Nanobody substitutions at the surface of a thioesterase domain protein

The target was a thioesterase domain-containing protein from a Marinimicrobia bacterium: MKSKYSNRNDFDFWSKISTRWIDMDGLRHINHAAYLSYMETARLNFFKDLGYGMHRWDQEISTILVSMKVEYLEQAIHPAHFDVGQRISRVGNKSFDILTAIFKEGENAPVLQAKFIMVTYDYRNNRSIPVPENFQEHCIIS

The starting binder was a nanobody of 114 residues: QVQLVESGGGLVQVGGSLRLSCVVSGSVSFIYSIGWYRQAPGKRREMVADINSNGDTFYAGSVKGRFTISRDNAKKTSYLQMNNVKPEDTGVYYCRLLGRRSYWGQGTQVTVSS

In silico complex, binder last:
Amino acid sequence: MKSKYSNRNDFDFWSKISTRWIDMDGLRHINHAAYLSYMETARLNFFKDLGYGMHRWDQEISTILVSMKVEYLEQAIHPAHFDVGQRISRVGNKSFDILTAIFKEGENAPVLQAKFIMVTYDYRNNRSIPVPENFQEHCIIS
Amino acid sequence: QVQLVESGGGLVQVGGSLRLSCVVSGSVSFIYSIGWYRQAPGKRREMVADINSNGDTFYAGSVKGRFTISRDNAKKTSYLQMNNVKPEDTGVYYCRLLGRRSYWGQGTQVTVSS
């Protein structure tokens, strides 16, 4: 039986993100929107470590986020230190998926899990482009 | 050509220690995330530890507190210090360098005996 929740073993790239006081809402939990910012930072770190820079004009490829599904599993309070795990989970012709989960440092149960659907894009020519061939190699963790 | 070579595997008694090394060679930058994975017979390869480009370390829950990952960028080498080993730590250990490509080593066998 497949687990409902993500496991740390599902991911092959990691970022550490610390919360700020201002990330909490008036109910003194980390605001749901703040998690999207954490995952965006982690996603940019991931692309950098794949060897693609953060500057769009410097890159052979760029990406556009076209869709996401986010499941909020546990609440968190500042201060918190998160391990954000990511993996490319599907590669299509011009699109790919990034599986993401957020864990409190030292804990195995995720506070959040998500899937992001990305399109590879060439802003210079204003068109979608094929996913680089080597992205398939990043799908192999299991 | 890029090559990752793991070493330091072998037979170790329960509760003992072992240090694995992964040496990266070839025309590749050693600035990306590097990780250690293991695969027991009949099981999927699983993450054990990761050290990212910033030097942050991450561990599977089953090894946290017992294993320590480190890197020496001058030597293009990652180390996995395995302390207080358990029978479930038995498997083939692989290192992986993340980059434009996913670079994997050939693996080194670790066998924990009672």

The site combined a strand of the target (D12 to K16, with D83 alongside) and helical patches around target N9, K48 to L50, and N134 to H138. It offered acidic side chains, the aromatic rings of F13 and W14, and backbone groups available for hydrogen bonding. The nanobody's CDR2 lay along the strand, CDR1 approached target D49, and CDR3 reached from target D12 to the helices.

All structures and binding outcomes described here were computed predictions, and none was measured. Numbering is sequential along each chain and follows no antibody scheme. Residues belong to the binder unless assigned to the target. Each candidate was built on, and compared with, the best design up to that point, called the baseline.

1. R100S shortened a CDR3 arginine that formed a salt bridge with target E60, lay against target G51 and Y52, and hydrogen-bonded to target L50, G51 and N134. Under R100S, predicted affinity held about steady, and the baseline was kept. Serine only grazed target N134, E137 and H138, and the hydrogen bonds from S33 to target D49 and from R96 to target H138 disappeared. The arginine's contacts apparently brought little net benefit, perhaps because ordering and desolvating a long, charged side chain is costly.

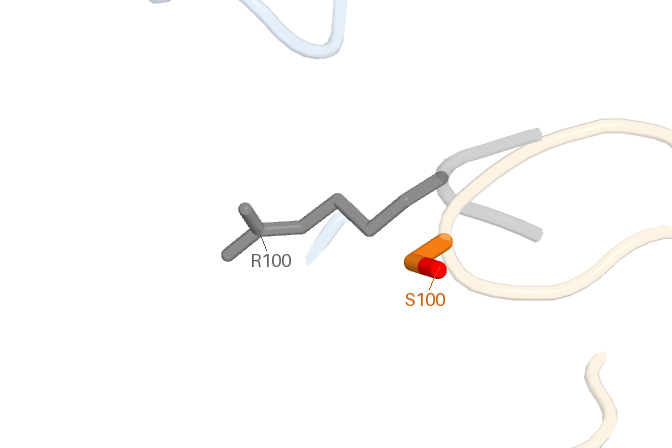
R100S is shown with the old binder laid onto the new pose, the old side chain gray and the new orange; target residues, blue in these close-ups, are too distant to appear here. These views use one predicted model apiece and draw its polar contacts as dashes; only those that persist from model to model count as bonds in the text.

2. Y32L + R100Y replaced the same arginine together with a CDR1 tyrosine that rested on target D49 and G51. The variant's predicted affinity increased, and it became the baseline. L32 made no lasting contact. Y100 lay against target L50 and N134, while its backbone hydrogen-bonded to target D49, N134 and H138. Elsewhere, Y37 gained a hydrogen bond to target D12, M47 reached target N9, and R96 reached target I140. An aromatic ring may have suited the surface between the helices, although the effects of the two substitutions were not separated.

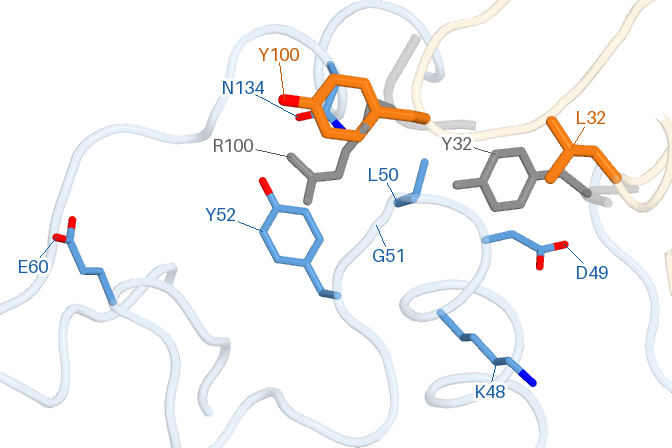
Y32L + R100Y is shown with target D49, L50, G51, Y52, E60 and N134.

3. N52M replaced a CDR2 asparagine that hydrogen-bonded to the backbone of target W14. In modelled binding, N52M against the baseline gave a large advantage to the baseline. The variant could not be placed reliably on the target. Methionine is longer and its side chain cannot donate a hydrogen bond, so the substitution probably removed a polar anchor that aligned CDR2 with the strand.

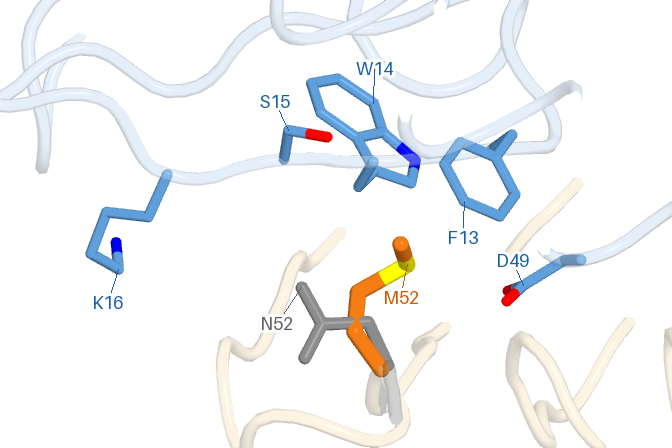
N52M is laid onto the earlier pose beside target F13, W14, S15 and K16.

4. F58Y + L98Y altered a CDR2 ring seated against target W14, S15, K16 and D83, and a CDR3 leucine touching target F13, F46 and H138. With this pair, predicted binding came out far weaker than for the baseline. No dependable complex emerged. Both substitutions added bulk and a hydroxyl group where a nonpolar side chain had fitted, so either could have caused crowding or buried an unpaired polar group.

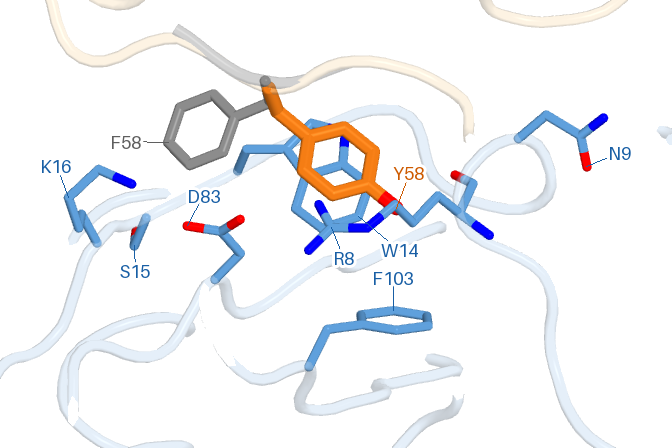
F58Y is laid onto the earlier pose near target W14, S15, K16 and D83.

5. D50L + Y100N changed a CDR2 aspartate lying against target W14 and the tyrosine lying against target L50 and N134. Under these substitutions, computed affinity fell sharply. Binder L50 merely brushed target D12. N100 made backbone hydrogen bonds to target L50 and N134 but lacked the ring's packing. S53 and G99 gained hydrogen bonds to target D49, while E46 and M47 lost hold of target N9. Reduced packing at either substituted position may have outweighed the new bonds.

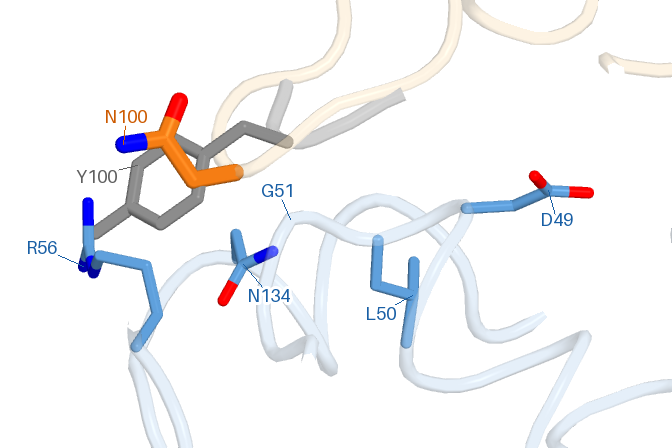
Y100N is shown with target D49, L50, G51 and N134.

6. R96H + Y100Q replaced the same tyrosine and a CDR3 arginine that paired with target D12 and touched target I140. The variant's predicted affinity decreased. The nanobody adopted a different pose, in which H96 had no stable partner and Q100 met target F13 and the backbone of target W14. Histidine is shorter than arginine and mostly neutral, so loss of the salt bridge may have released CDR3, though Y100Q could also have contributed.

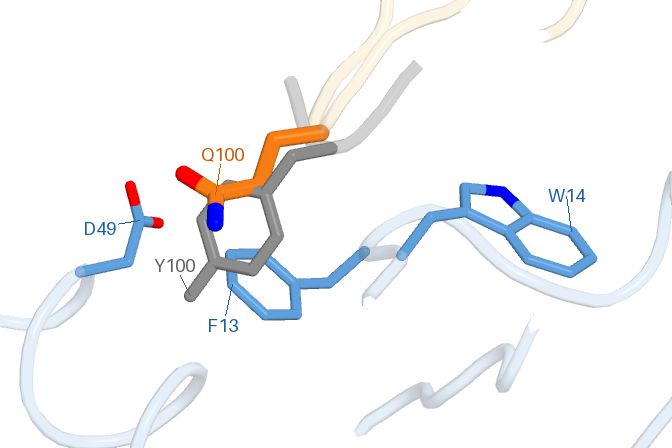
Y100Q is shown near target F13, W14 and D49, with the old binder laid onto the new pose.

7. D56Y + S102T changed a CDR2 aspartate resting on target K16 and a CDR3 serine that touched target E137 and H138, bonding to the former through its backbone. Between this variant and the baseline, predicted binding strongly favored the baseline. The variant's placement was too uncertain to yield contacts. Removing a negative charge beside the lysine, or adding a branched side chain against the helix, might have been responsible.

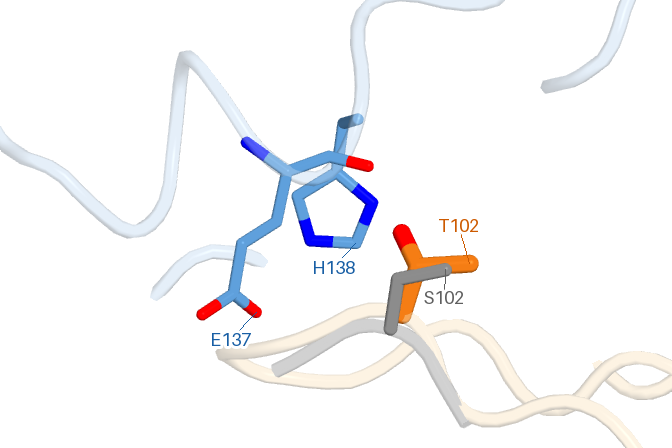
S102T is laid onto the earlier pose beside target E137 and H138.

8. S33L enlarged a CDR1 serine that made only glancing contact with target F13 and D49. With S33L, modelled binding came out much weaker than for the baseline. No trustworthy pose was found. The serine probably occupied a space too tight or too polar for leucine, a reminder that light contact need not mean room to grow.

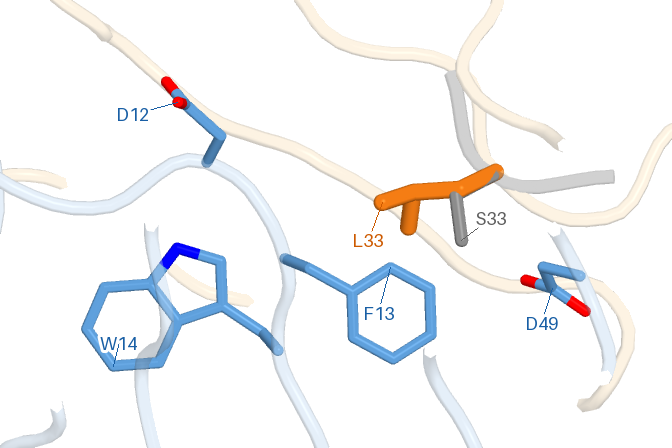
S33L is laid onto the earlier pose near target D12, F13, W14 and D49.

9. G99A added a methyl group to a CDR3 glycine whose backbone hydrogen-bonded to target H138. Under G99A, expected affinity dropped steeply. Alanine kept that bond, but other contacts shifted. Y37, E46 and R96 parted from target D12, N9 and I140, respectively, while M47, S53 and T57 gained hydrogen bonds to target N9, D49 and K16. This exchange did not explain so large a loss. The loop may have needed glycine's small size or its unusual backbone angles.

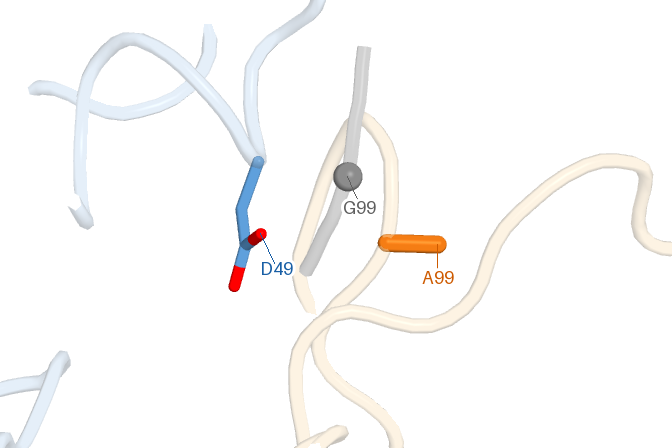
G99A is shown with target D49.

10. D56S + F58P altered the aspartate beside target K16 and the ring covering target W14 to K16 and D83. The variant's computed affinity decreased greatly. Its position on the target remained unresolved. Proline lacks both an aromatic face and a backbone NH, so it may have removed packing and distorted the binder's strand, while serine gave up the charge next to the lysine.

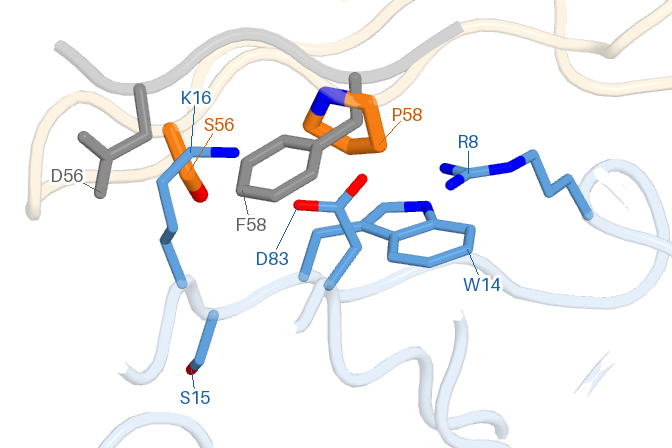
D56S + F58P is laid onto the earlier pose near target W14, S15, K16 and D83.

11. S53R + Y100F lengthened a CDR2 serine that skimmed target D49 and removed the hydroxyl from the tyrosine beside target L50 and N134. Against this pair, the baseline held a wide advantage in predicted binding. R53 formed a salt bridge with target D49 but also approached the positive charge of target K48. F100 retained target N134 and H138 while losing target D49 and L50, and N52 lost its bond to target W14. Charge repulsion or the lost hydrogen bonds plausibly outweighed the new ion pair.

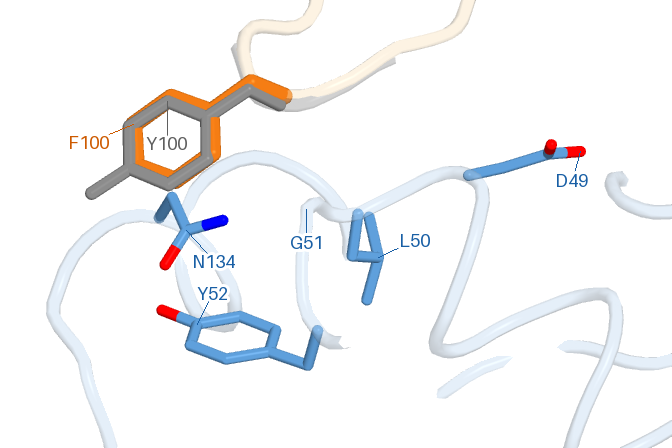
Y100F is shown with target D49, L50, Y52 and N134.

12. F30G removed a CDR1 ring that had no persistent contact with the target. With F30G, predicted binding came out stronger than for the baseline, and the substitution was carried forward. G30 likewise stayed clear of the target, and Y100 ceased to lean on target L50. The contacts therefore did not account for the gain. Glycine may have let CDR1 settle into a more favorable shape.

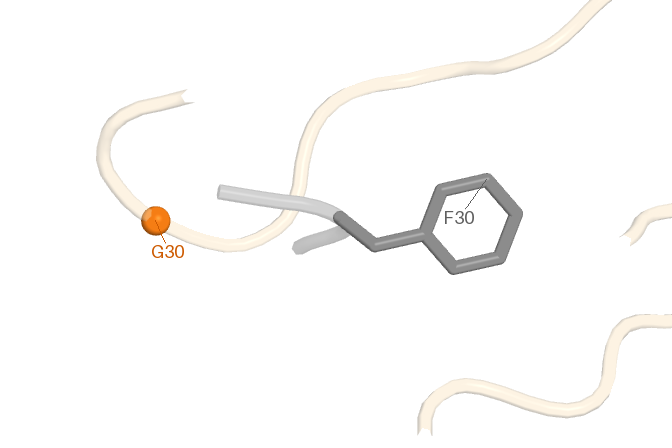
F30G is shown with the old binder laid onto the new pose and no target residue near enough to draw.

13. S29P + L32Y introduced a proline into CDR1 and restored the original tyrosine, at positions where neither outgoing residue steadily touched the target. Under this pair, modelled affinity went up, and the candidate became the baseline. Neither new residue engaged the target, but I31, between them, now rested on target K48 and D49. The backbone of R45 bonded to target N9, while Y37, R44 and E46 lost polar links to target D12, D10 and N9, respectively. A stiffer or reshaped loop may have presented I31 better, though neither substitution could be credited alone.

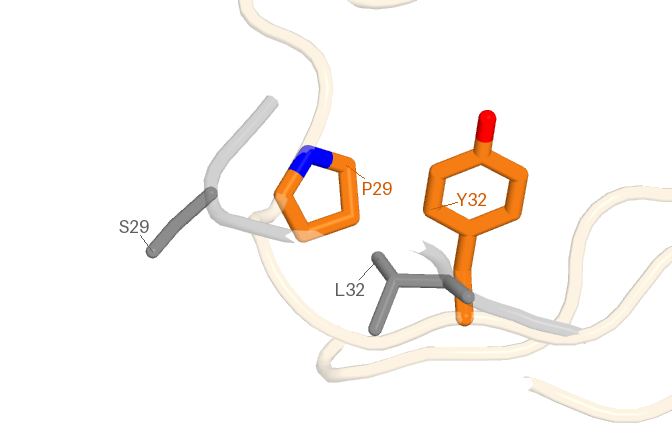
S29P + L32Y is shown with no target residue near enough to draw.

14. F58L + R101Q replaced the ring on target W14 to K16 and D83, and a CDR3 arginine that formed a salt bridge with target E137. The variant's predicted affinity decreased markedly. No reliable arrangement of the chains was obtained. Leucine kept hydrophobicity without the flat ring, and glutamine kept polarity without the charge. Either missing feature could have mattered.

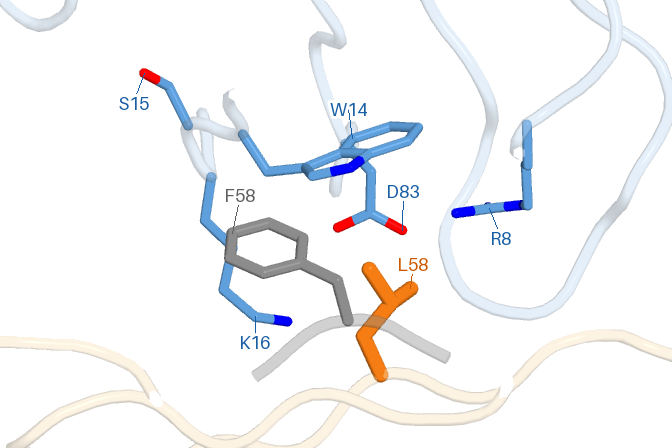
F58L is shown with target R8, W14, S15, K16 and D83.

15. F58Y + S102H added a hydroxyl to that same ring and enlarged a serine that now only brushed target E137 and H138. Compared for computed binding, the baseline stood far ahead of the variant. The complex was again too uncertain to interpret. Together with candidate 4, this suggested that the surface around target W14 tolerated the hydroxyl poorly, although F58Y had a companion substitution on both occasions.

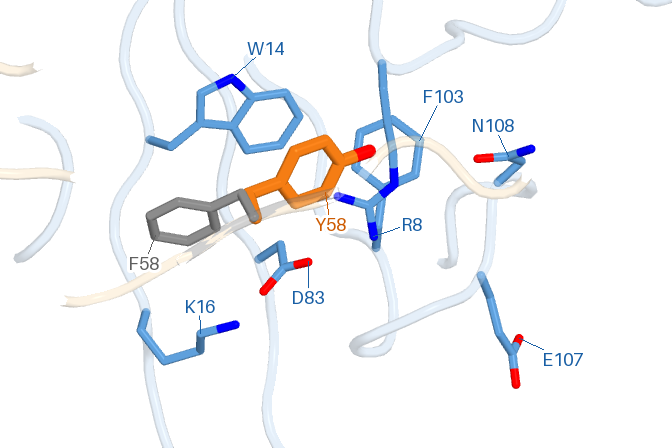
F58Y is laid onto the earlier pose near target W14, K16, D83 and F103.

16. G99V + S102D changed the glycine bonded to target H138 and the serine near target E137 and H138. With these substitutions, predicted binding came out far weaker than for the baseline. V99 and D102 made only faint contact with target L50 and C139, respectively. Despite some new contacts from R45, M47 and S53, I31 left target K48 and D49, and Y100 lost its backbone bond to target D49. Valine probably disturbed the loop, in keeping with G99A, and aspartate may have been repelled by target E137.

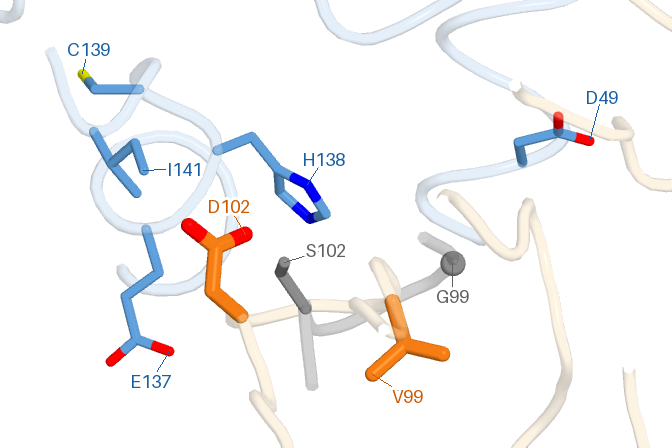
G99V + S102D is shown with target D49, E137, H138 and C139.

17. D56Y + R96Q replaced the aspartate against target K16 and the arginine paired with target D12. Under this pair, predicted affinity went down sharply. The variant had no well-defined pose. Each substitution removed a charge complementary to its target neighbor, a plausible cause that agreed with candidates 6, 7 and 10 but did not show which charge mattered more.

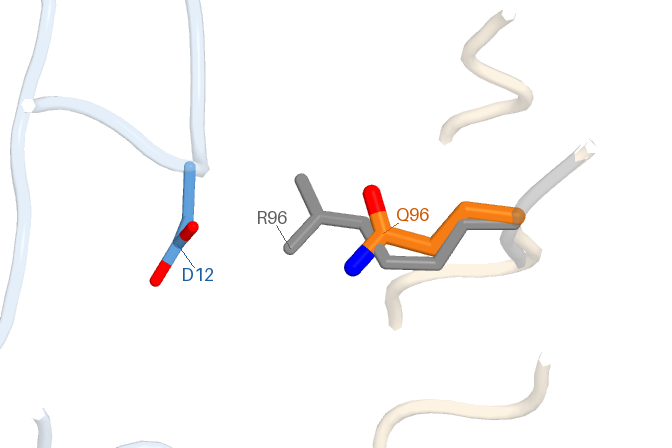
R96Q is laid onto the earlier pose beside target D12.

The best design overall was candidate 13, which was predicted to bind far better than the starting nanobody and had a confidently modelled interface. It carried S29P + F30G + R100Y, position 32 having returned to tyrosine.

Its sequence was: QVQLVESGGGLVQVGGSLRLSCVVSGSVPGIYSIGWYRQAPGKRREMVADINSNGDTFYAGSVKGRFTISRDNAKKTSYLQMNNVKPEDTGVYYCRLLGYRSYWGQGTQVTVSS

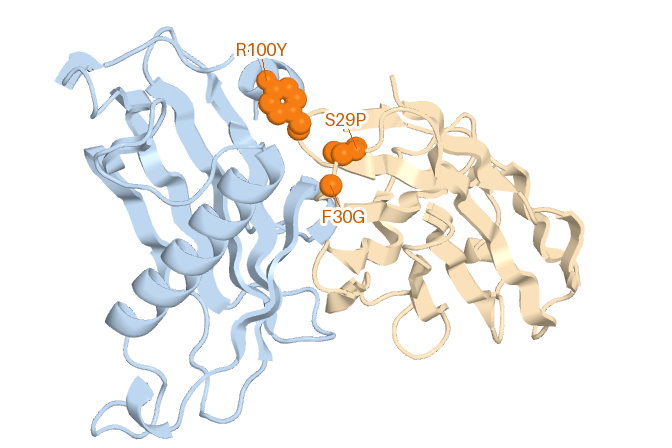
The whole final complex is shown with the target pale blue, the binder pale orange and the side chains that differ from the start as orange spheres.

The predictions favored a binder that held the target's strand with CDR2 and its helices with CDR3. Along the strand, they favored a short hydrogen-bonding amide at binder position 52, for the backbone of target W14. Paired substitutions, which gave less direct evidence, supported phenylalanine at 58 and aspartates at 50 and 56, facing target W14 to K16. They also supported arginines at 96 and 101 opposite target D12 and E137, leucine at 98 against target F13, and a small serine at 102.

At the CDR3 tip, the predictions favored glycine at 99 followed by tyrosine at 100, whose backbones together engaged target D49, N134 and H138 while the tyrosine rested on target Y52 and N134. In CDR1 they favored serine at 33, glycine at 30, and proline at 29 combined with tyrosine at 32, an arrangement in which I31 met target K48 and D49. The changes to avoid were added bulk at 33 or 99, loss of the hydrogen bond at 52 and, less certainly, replacement of the phenylalanine at 58 or removal of the charges facing target D12, K16 and E137.